Modelling a nanobody against a TetR family regulator

The target was a TetR family transcriptional regulator: MTVRSTEASHRGEPEKRRRTSDETRKLIIEAAGKAFATRPYRDITLKDIAEEAGVSAPLIIKYFGSKEQLYEELVDFQYGAQVLFDGPLESLGERMVAMLARPLEPYKPLSMNILFMSGGSEESNRMLRDNYSAQMVDALAARLPGPDARLRAELAMSAVMGLAIMRRRMMQERATGTVEEVVAMYAPLVQRLLDGDGS

The starting binder was a nanobody: QVQLQESGGGLVQPGGSLRLSCAASGFTVSEDNMSWVRQAPGEGREWVSSINWHKGRKYYADSVKGRFTIARDNVKNTLYLLMDSLKSDDTAVYYCARLGFDLIFNLSWGQGTQVTVSS

This is the structural model for those sequences.
């Protein structure tokens, strides 16, 4: 790679630049995200994450406190939900579908696997469901007019999650239609759920 | 590694203009949803504007519509916020945000740039 390396090298090899605290935290978060998206929570150790990130396990504890606290940062949807859902309601269906219809590169771990990964601890599963309910579903519902807003939010989320699973995980390169075609056909259906029965 | 670096903030009088820049590396700005978010002292973060990856559609908060313009330069891999007719209520730290393409919403942002509008 011809670009500057962001990994710190303090000893043992030619050290050109030390990592900042922020860079180290980002490396740990990235390594943790890969791990929790590909393996069950209970099978992952801080040592596994440390090896992937190129740091020591005590350093992970220093920055995050525990495996549970590190996981909590990964399943904190608060700001992502804000960026996704904020904006005009009349375009929200299009924005949601366009985002989830986008293909992913092959062979990259799908971070959405965290949402469906079995084998988590009771604590990690509860944390995920509580955060998703409060930070995604309730946040979306709060932006919807009319009755049954929470149910409509759940159904809209179901529609776009099913779209992503089908196109990104099940079909991948076999998926038919361009993103433009998918948005044109599917976004109006999602928008109807968001708008309600003509409210 | 994904990195975002905001610049262009400063002190400006009401009615003035500023252009904020967000230099991106580690990804292509046209391939992800990009947003500007601001935070006034003692307040939560407030969404300002977005440009989505699909067709580059642009969206604005009601409070800035008609005064701010979001734009991107795919050659320089840079996101912009052109701010006109600035008001004291626009005083905040402005953050460039990248919302990734999966359901976990790999959100990235920079360190922010301060905009101060004072009479």
């Amino acid at each position: 790679m011809t670009v500057r390396s962001t990994e710190a090298s303090h000893r043992g090899e030619p050290e050109k630049r030390r990592r900042t605290s922020d860079e180290t935290r980002k490396l740990i978060i990235e390594a943790a995200g890969k791990a929790f998206a590909t393996r069950p929570y209970r099978d992952i150790t801080l040592k596994d994450i440390a090896e992937e990130a190129g740091v020591s396990a005590p350093l992970i504890i220093k920055y995050f406190g525990s495996k549970e606290q590190l996981y909590e940062e990964l399943v904190d949807f608060q700001y992502g939900a804000q960026v996704l859902f904020d904006g005009p309601l009349e375009s929200l269906g299009e924005r949601m579908v366009a985002m989830l219809a986008r293909p992913l590169e092959p062979y990259k771990p799908l971070s959405m696997n965290i949402l469906f990964m079995s084998g988590g601890s009771e604590e990690s599963n509860r944390m995920l469901r509580d955060n998703y309910s409060a930070q995604m579903v309730d946040a979306l519902a709060a932006r919807l007019p009319g009755p049954d807003a929470r149910l409509r939010a759940e159904l809209a989320m179901s529609a776009v999650m099913g779209l992503a699973i089908m196109r990104r995980r099940m079909m991948q390169e076999r998926a038919t239609g361009t993103v433009e075609e998918v948005v044109a056909m599917y976004a109006p259906l999602v928008q109807r759920l968001l708008d309600g029965d003509g409210s | 590694q994904v990195q975002l670096q905001e610049s262009g903030g400063g002190l400006v009088q009401p009615g003035g203009s500023l252009r904020l820049s967000c230099a991106a590396s580690g990804f292509t700005v046209s391939e992800d949803n990009m947003s500007w978010v601001r935070q006034a002292p003692g307040e939560g973060r407030e969404w300002v504007s977005s440009i989505n990856w699909h067709k580059g559609r642009k969206y604005y908060a009601d409070s800035v519509k008609g005064r701010f313009t979001i734009a991107r330069d795919n050659v320089k891999n840079t996101l912009y916020l052109l701010m006109d007719s600035l008001k004291s209520d626009d005083t905040a730290v402005y953050y460039c945000a990248r919302l990734g393409f999966d359901l976990i919403f790999n959100l990235s942002w920079g360190q922010g740039t301060q905009v101060t509008v004072s009479s």

The site was mostly helical, with a hydrophobic patch around target L84, M99, M112 and M136 and charged residues such as E94, R102 and R168. The binder's CDR3 covered the patch, CDR1 met target R102, CDR2 lay around target A98, and the framework rested against target Y79 to G87. Numbering is sequential along each chain, not by an antibody scheme.

All structures and outcomes here were predicted computationally, and none was tested experimentally. Each step modified the running best, and its changes were carried forward only where stated.

Step 1 was E31D/I104V. Binder E31 had a salt bridge and a backbone hydrogen bond to target R102, while I104 lay against target F77, S111, M112, I114 and L115. Computed binding stayed about level. D31 kept only the hydrogen bond, and valine reached only F77 and S111, so the lost contacts seemed dispensable or were offset elsewhere.

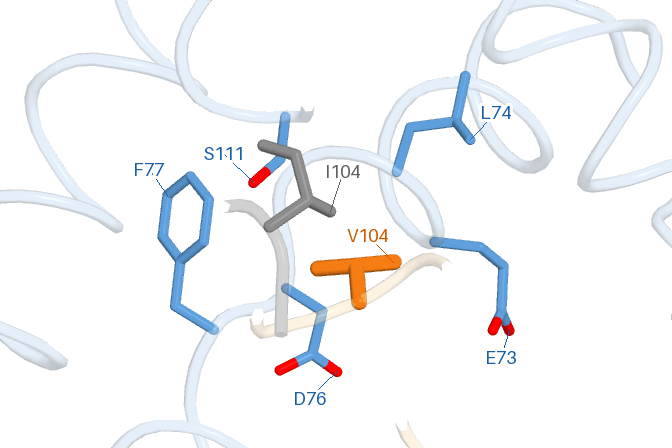
I104V overlaid near target F77 and S111, with the old side chain gray, the new one orange and target residues blue. Each close-up shows one of several predicted models, with close polar atoms joined by dashes; the text counts only contacts that most of the models share.

Step 2, S35G/Y59E/G100N, replaced a tyrosine resting on target P88, S91 and R95, and residues grazing target V83 and M99. Predicted affinity fell. The binder could not be placed reliably, so lost aromatic packing is only a possible explanation.

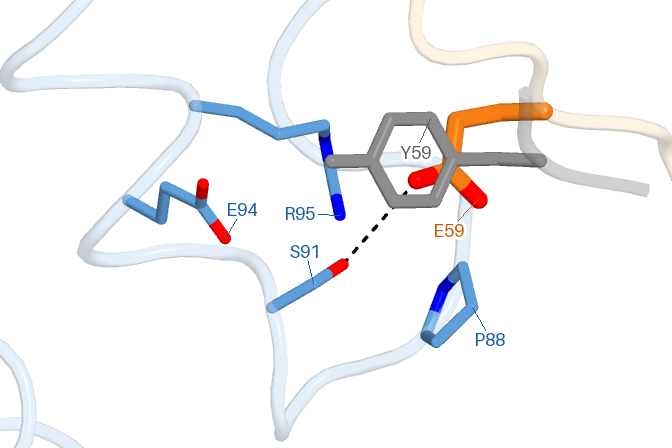
Y59E with target P88, S91, E94 and R95.

In step 3, D32Y/F101G, the aspartate had paired with target R102, and the phenylalanine had covered target R102 and L104. Computed binding went up, making this the running best. Y32 lay against R102 and hydrogen-bonded to target E105, while G101 retained the backbone bond to target R168. The new ring may have taken over the old one's job.

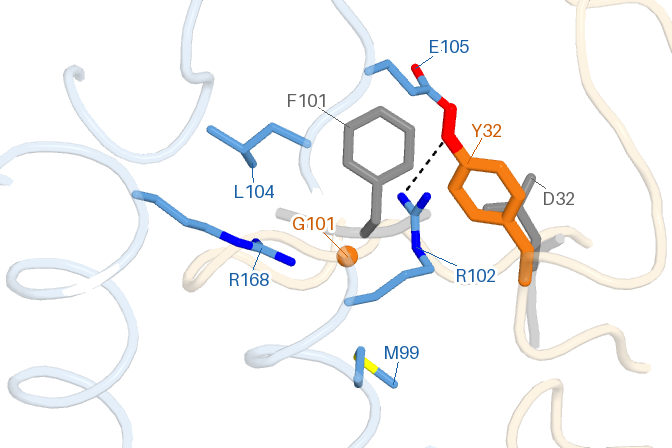
D32Y and F101G among target R102, L104, E105 and R168.

Step 4 brought D102F/N106Q. Binder D102 had hydrogen-bonded to the backbone of target S111 and M112, and N106 had brushed S111. The pair was computed to be strongly unfavorable. The binder shifted, F102 met target G33 and Y107, and the bond to target R168 disappeared. A phenyl ring cannot replace a carboxylate's hydrogen bonds, which may have positioned the loop.

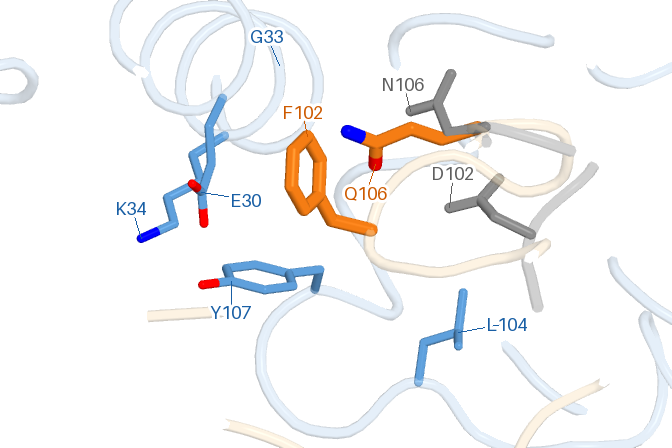
D102F and N106Q overlaid near target G33, L104 and Y107.

Step 5 was Y32F/L103F/F105Y. Y32 had engaged target R102 and E105, L103 sat among target M112, L115, M161 and their neighbours, and F105 occupied the patch around target L84, M99 and M136. Predicted affinity fell sharply. F32 lost the E105 bond, F103 moved to target M136 and M157, and Y105 went to target L74, S111 and I114. Added bulk and a hard-to-bury hydroxyl may have rearranged CDR3.

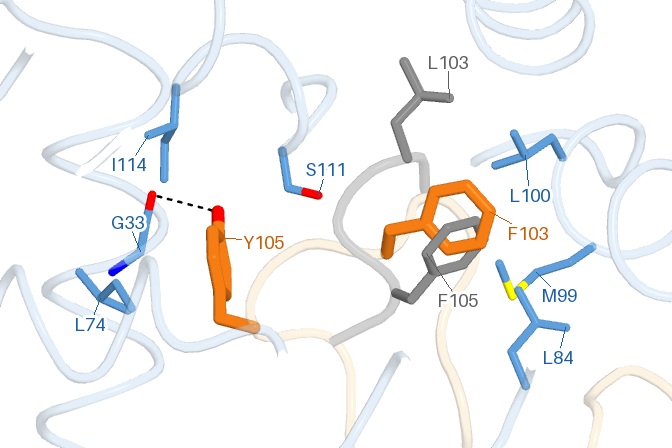
L103F and F105Y with target L74, L84, M99, S111 and I114.

Step 6, E31D/G101F, altered residues with backbone hydrogen bonds to target R102 and R168, respectively. Predicted affinity hardly moved. Those bonds survived, and the restored ring touched R102 to little apparent effect, hinting that Y32 had mattered more in step 3.

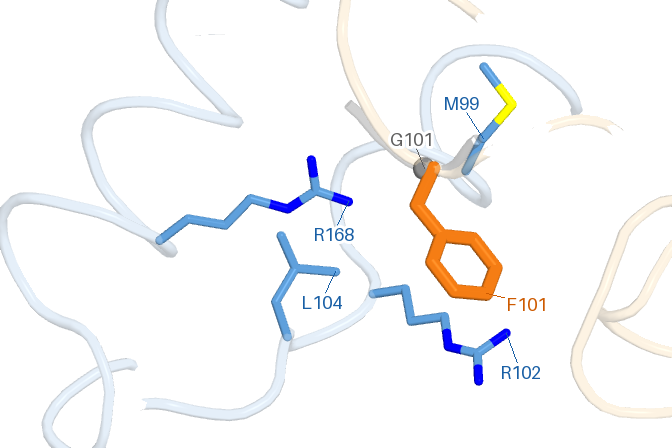
G101F beside target R102, L104 and R168.

Step 7 combined Y59N/R98W/G100D. Y59 had spanned target P88, S91 and R95, R98 sat near the like-charged target K108, and G100 grazed target M99. Computed binding went down. D100 gained a salt bridge to K108, but W98 found no stable partner and N59 kept only P88. Lost packing probably outweighed the better charge match.

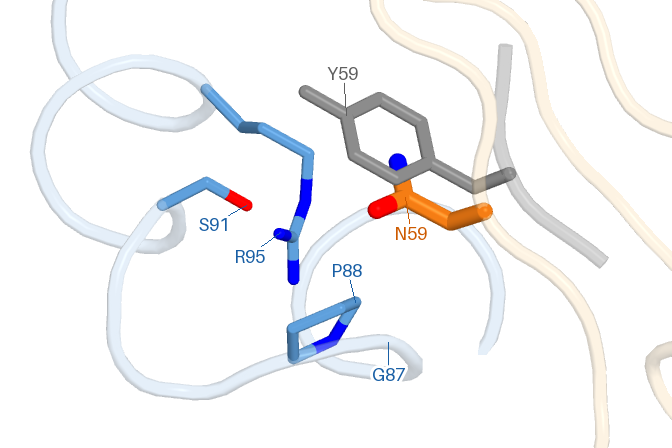
Y59N near target P88, S91 and R95.

In step 8, R57N/N106Q, the arginine had formed a salt bridge with target E94, and the asparagine had skimmed target S111. Predicted affinity rose, and both changes were kept. The new residues touched the same partners only lightly, so the contacts do not explain the gain. Tolerance of Q106 here did point to D102F as the likelier problem in step 4.

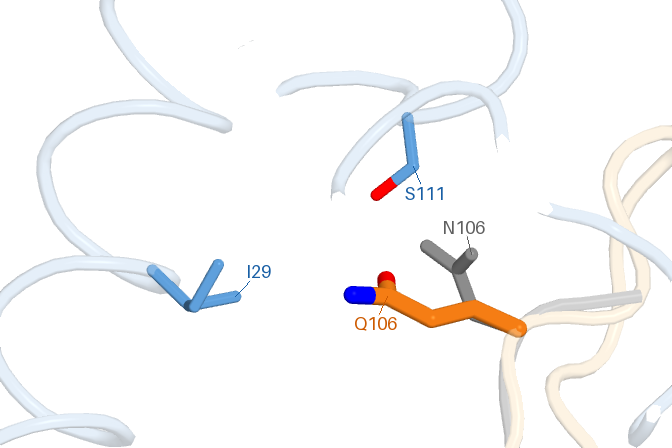
N106Q with target I29 and S111.

Step 9 was G100M/I104H. The glycine had been at the edge of target M99, and the isoleucine against target F77, S111 and L115. Computed binding went down steeply. M100 made no lasting contact, and although H104 still reached F77 and L115, binder D102 lost its bonds to the target backbone. Either larger residue could have distorted the loop.

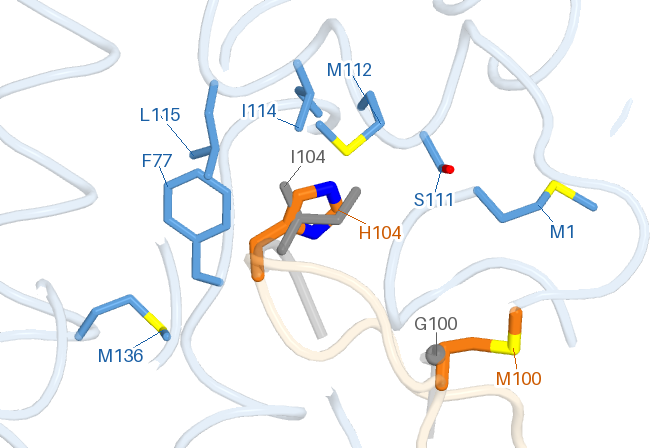
I104H and G100M near target F77, S111, M112 and L115.

Step 10, N57T/L103P, replaced a residue brushing target E94 and the leucine nestled among target M112, L115, F116, M161 and A164. This was computed to be unfavorable. Neither newcomer held a steady contact. Proline, short and restrictive to the backbone, probably left the leucine's pocket unfilled.

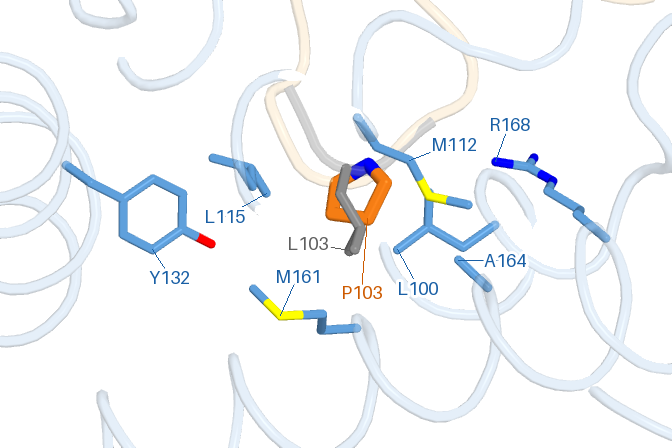
L103P with target M112, L115, M161 and A164.

Step 11 made L99F/D102Y/F105V. Binder L99 and F105 had shared target L84 and M99, while D102 held the backbone of target S111 and M112. There was a large fall in predicted affinity. No dependable pose emerged, leaving the cause open, though all three changes reshaped the binder's contact surface.

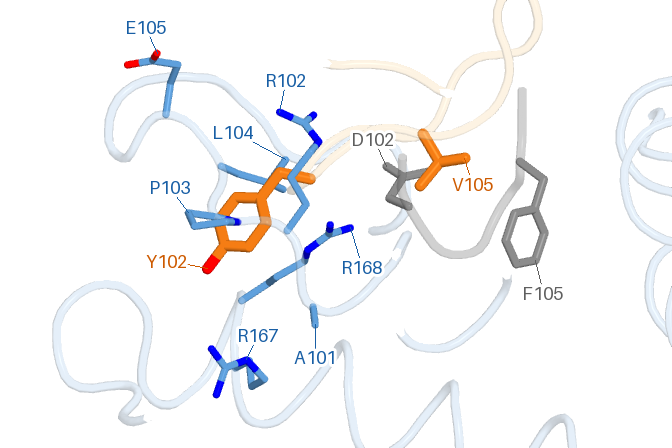
D102Y and F105V superimposed on the earlier pose, near target R102, L104 and R168.

Step 12 was Y32F/Y59F/F105Y. Y32 now only grazed target R102, Y59 covered target P88, S91 and R95, and F105 touched target L84, M99, L100 and M136. Computed binding went far down. In a shifted pose, F32 leaned on R102, F59 lost P88, and Y105 merely skimmed target F77 and G80. Tyrosine had again left the hydrophobic patch, suggesting that its hydroxyl was unwelcome there.

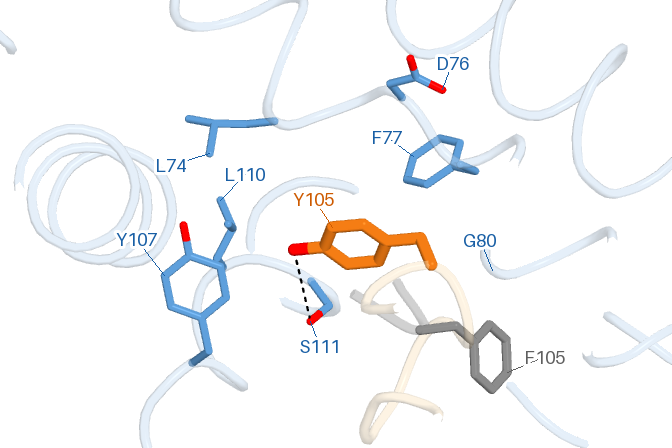
F105Y near target L74, F77 and G80.

Step 13, Y32D/L103F, exchanged the tyrosine skirting target R102 and the leucine in the pocket around target M112 and M161. Predicted affinity fell. D32 regained its salt bridge, but the binder moved and F103 settled on target L84, M99, L100 and M136. As in step 5, the ring apparently fitted the leucine's pocket poorly.

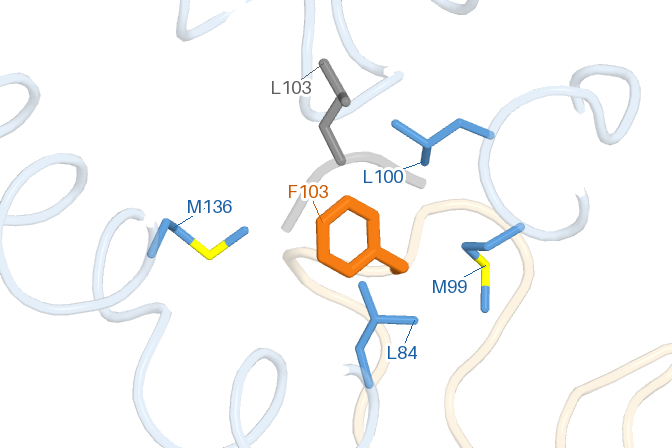
L103F overlaid beside target L84, M99, L100 and M136.

Step 14 introduced E31D/H54Y/F105M. E31 had its backbone bond to target R102, H54 touched target A98, V179 and V183, and F105 sat on the patch around target M99. The set was computed to be favorable and became the running best. D31 kept the bond, Y54 added target E94, and M105 stayed on the patch, trading target L100 for G80. Since E31D had appeared in two neutral steps, the larger ring or the flexible, nonpolar methionine probably helped.

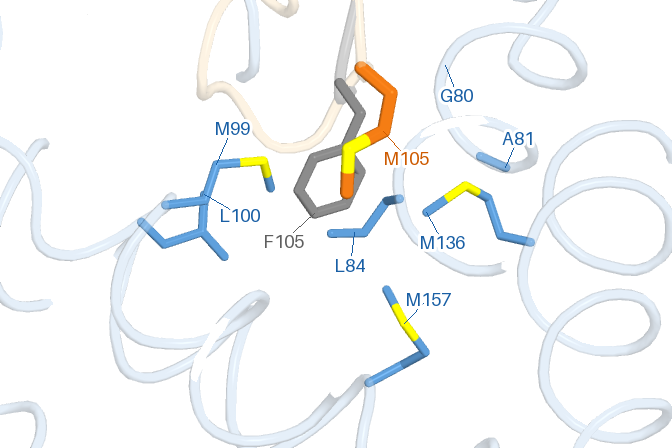
F105M among target G80, L84, M99 and M136.

Step 15 was N33W/Y54R/G101M. N33 had brushed target M99, Y54 lay across target E94, A98, V179 and V183, and G101 bonded to target R168. Predicted affinity fell a long way. With no trustworthy pose, crowding by tryptophan or a charge on a largely nonpolar surface can only be guessed at.

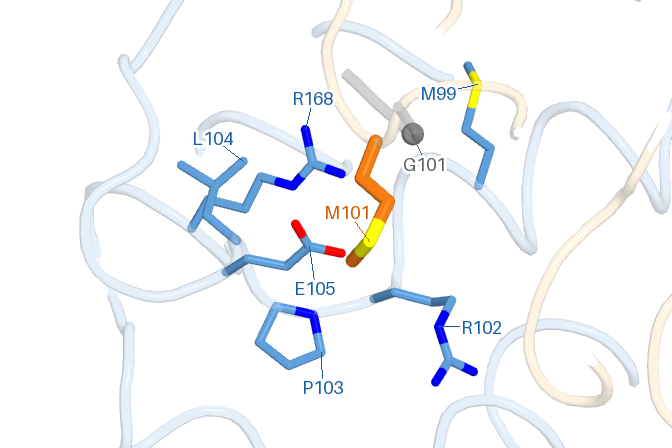
G101M with target M99, R102, L104 and R168.

Step 16, Y54W/Y59D/Q106F, replaced that same Y54, the tyrosine over target P88, S91 and R95, and a glutamine just reaching target L74. The combination was computed to be highly unfavorable. W54 kept its packing and hydrogen-bonded to target E94, and F106 met target I29, but D59 scarcely reached P88. Losing the ring at 59 seems the likeliest cause, although it was never tested alone.

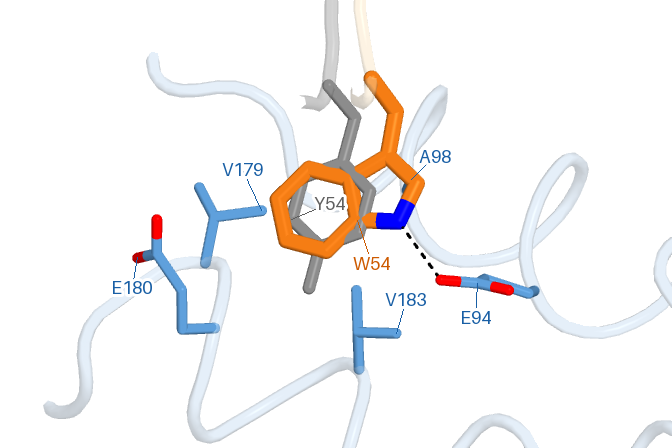
Y54W against target E94, A98, V179, E180 and V183.

The best design overall came from step 14 and carried E31D/D32Y/H54Y/R57N/F101G/F105M/N106Q, with a confidently modelled interface and computed binding far above the start.

Its sequence was: QVQLQESGGGLVQPGGSLRLSCAASGFTVSDYNMSWVRQAPGEGREWVSSINWYKGNKYYADSVKGRFTIARDNVKNTLYLLMDSLKSDDTAVYYCARLGGDLIMQLSWGQGTQVTVSS

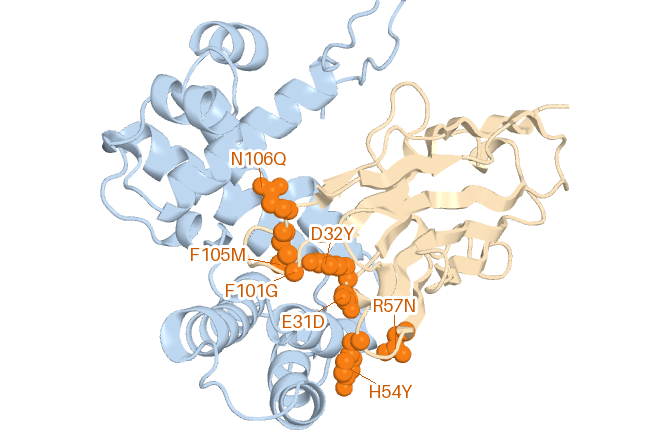
The final complex, with the target pale blue, the binder pale orange and side chains that differ from the start as orange spheres.

The predictions favored a hydrophobic CDR3 of well-matched shape: leucine at 103 for the pocket around target M112 and M161, isoleucine or valine at 104 against target F77, and methionine or phenylalanine at 105 over target L84, M99 and M136. Binder L99 and L107 and framework R45, W47 and W109 extended that surface. Around it they favored aromatics, with Y32 on target R102, W53 and Y54 over target A98 and V179, and Y59 across target P88 and R95. Binder positions 31 and 101 bonded through the backbone and allowed some variation, and salt bridges to target E94 and R102 appeared expendable.

Because changes always came in groups, the warnings are inferences. The predictions argued against phenylalanine or proline at binder 103, histidine at 104, tyrosine at 105, acidic or small polar residues at 59, and replacing G100. They also favored aspartate over an aromatic at binder 102, perhaps for loop shape, although it was not among the final model's contacts.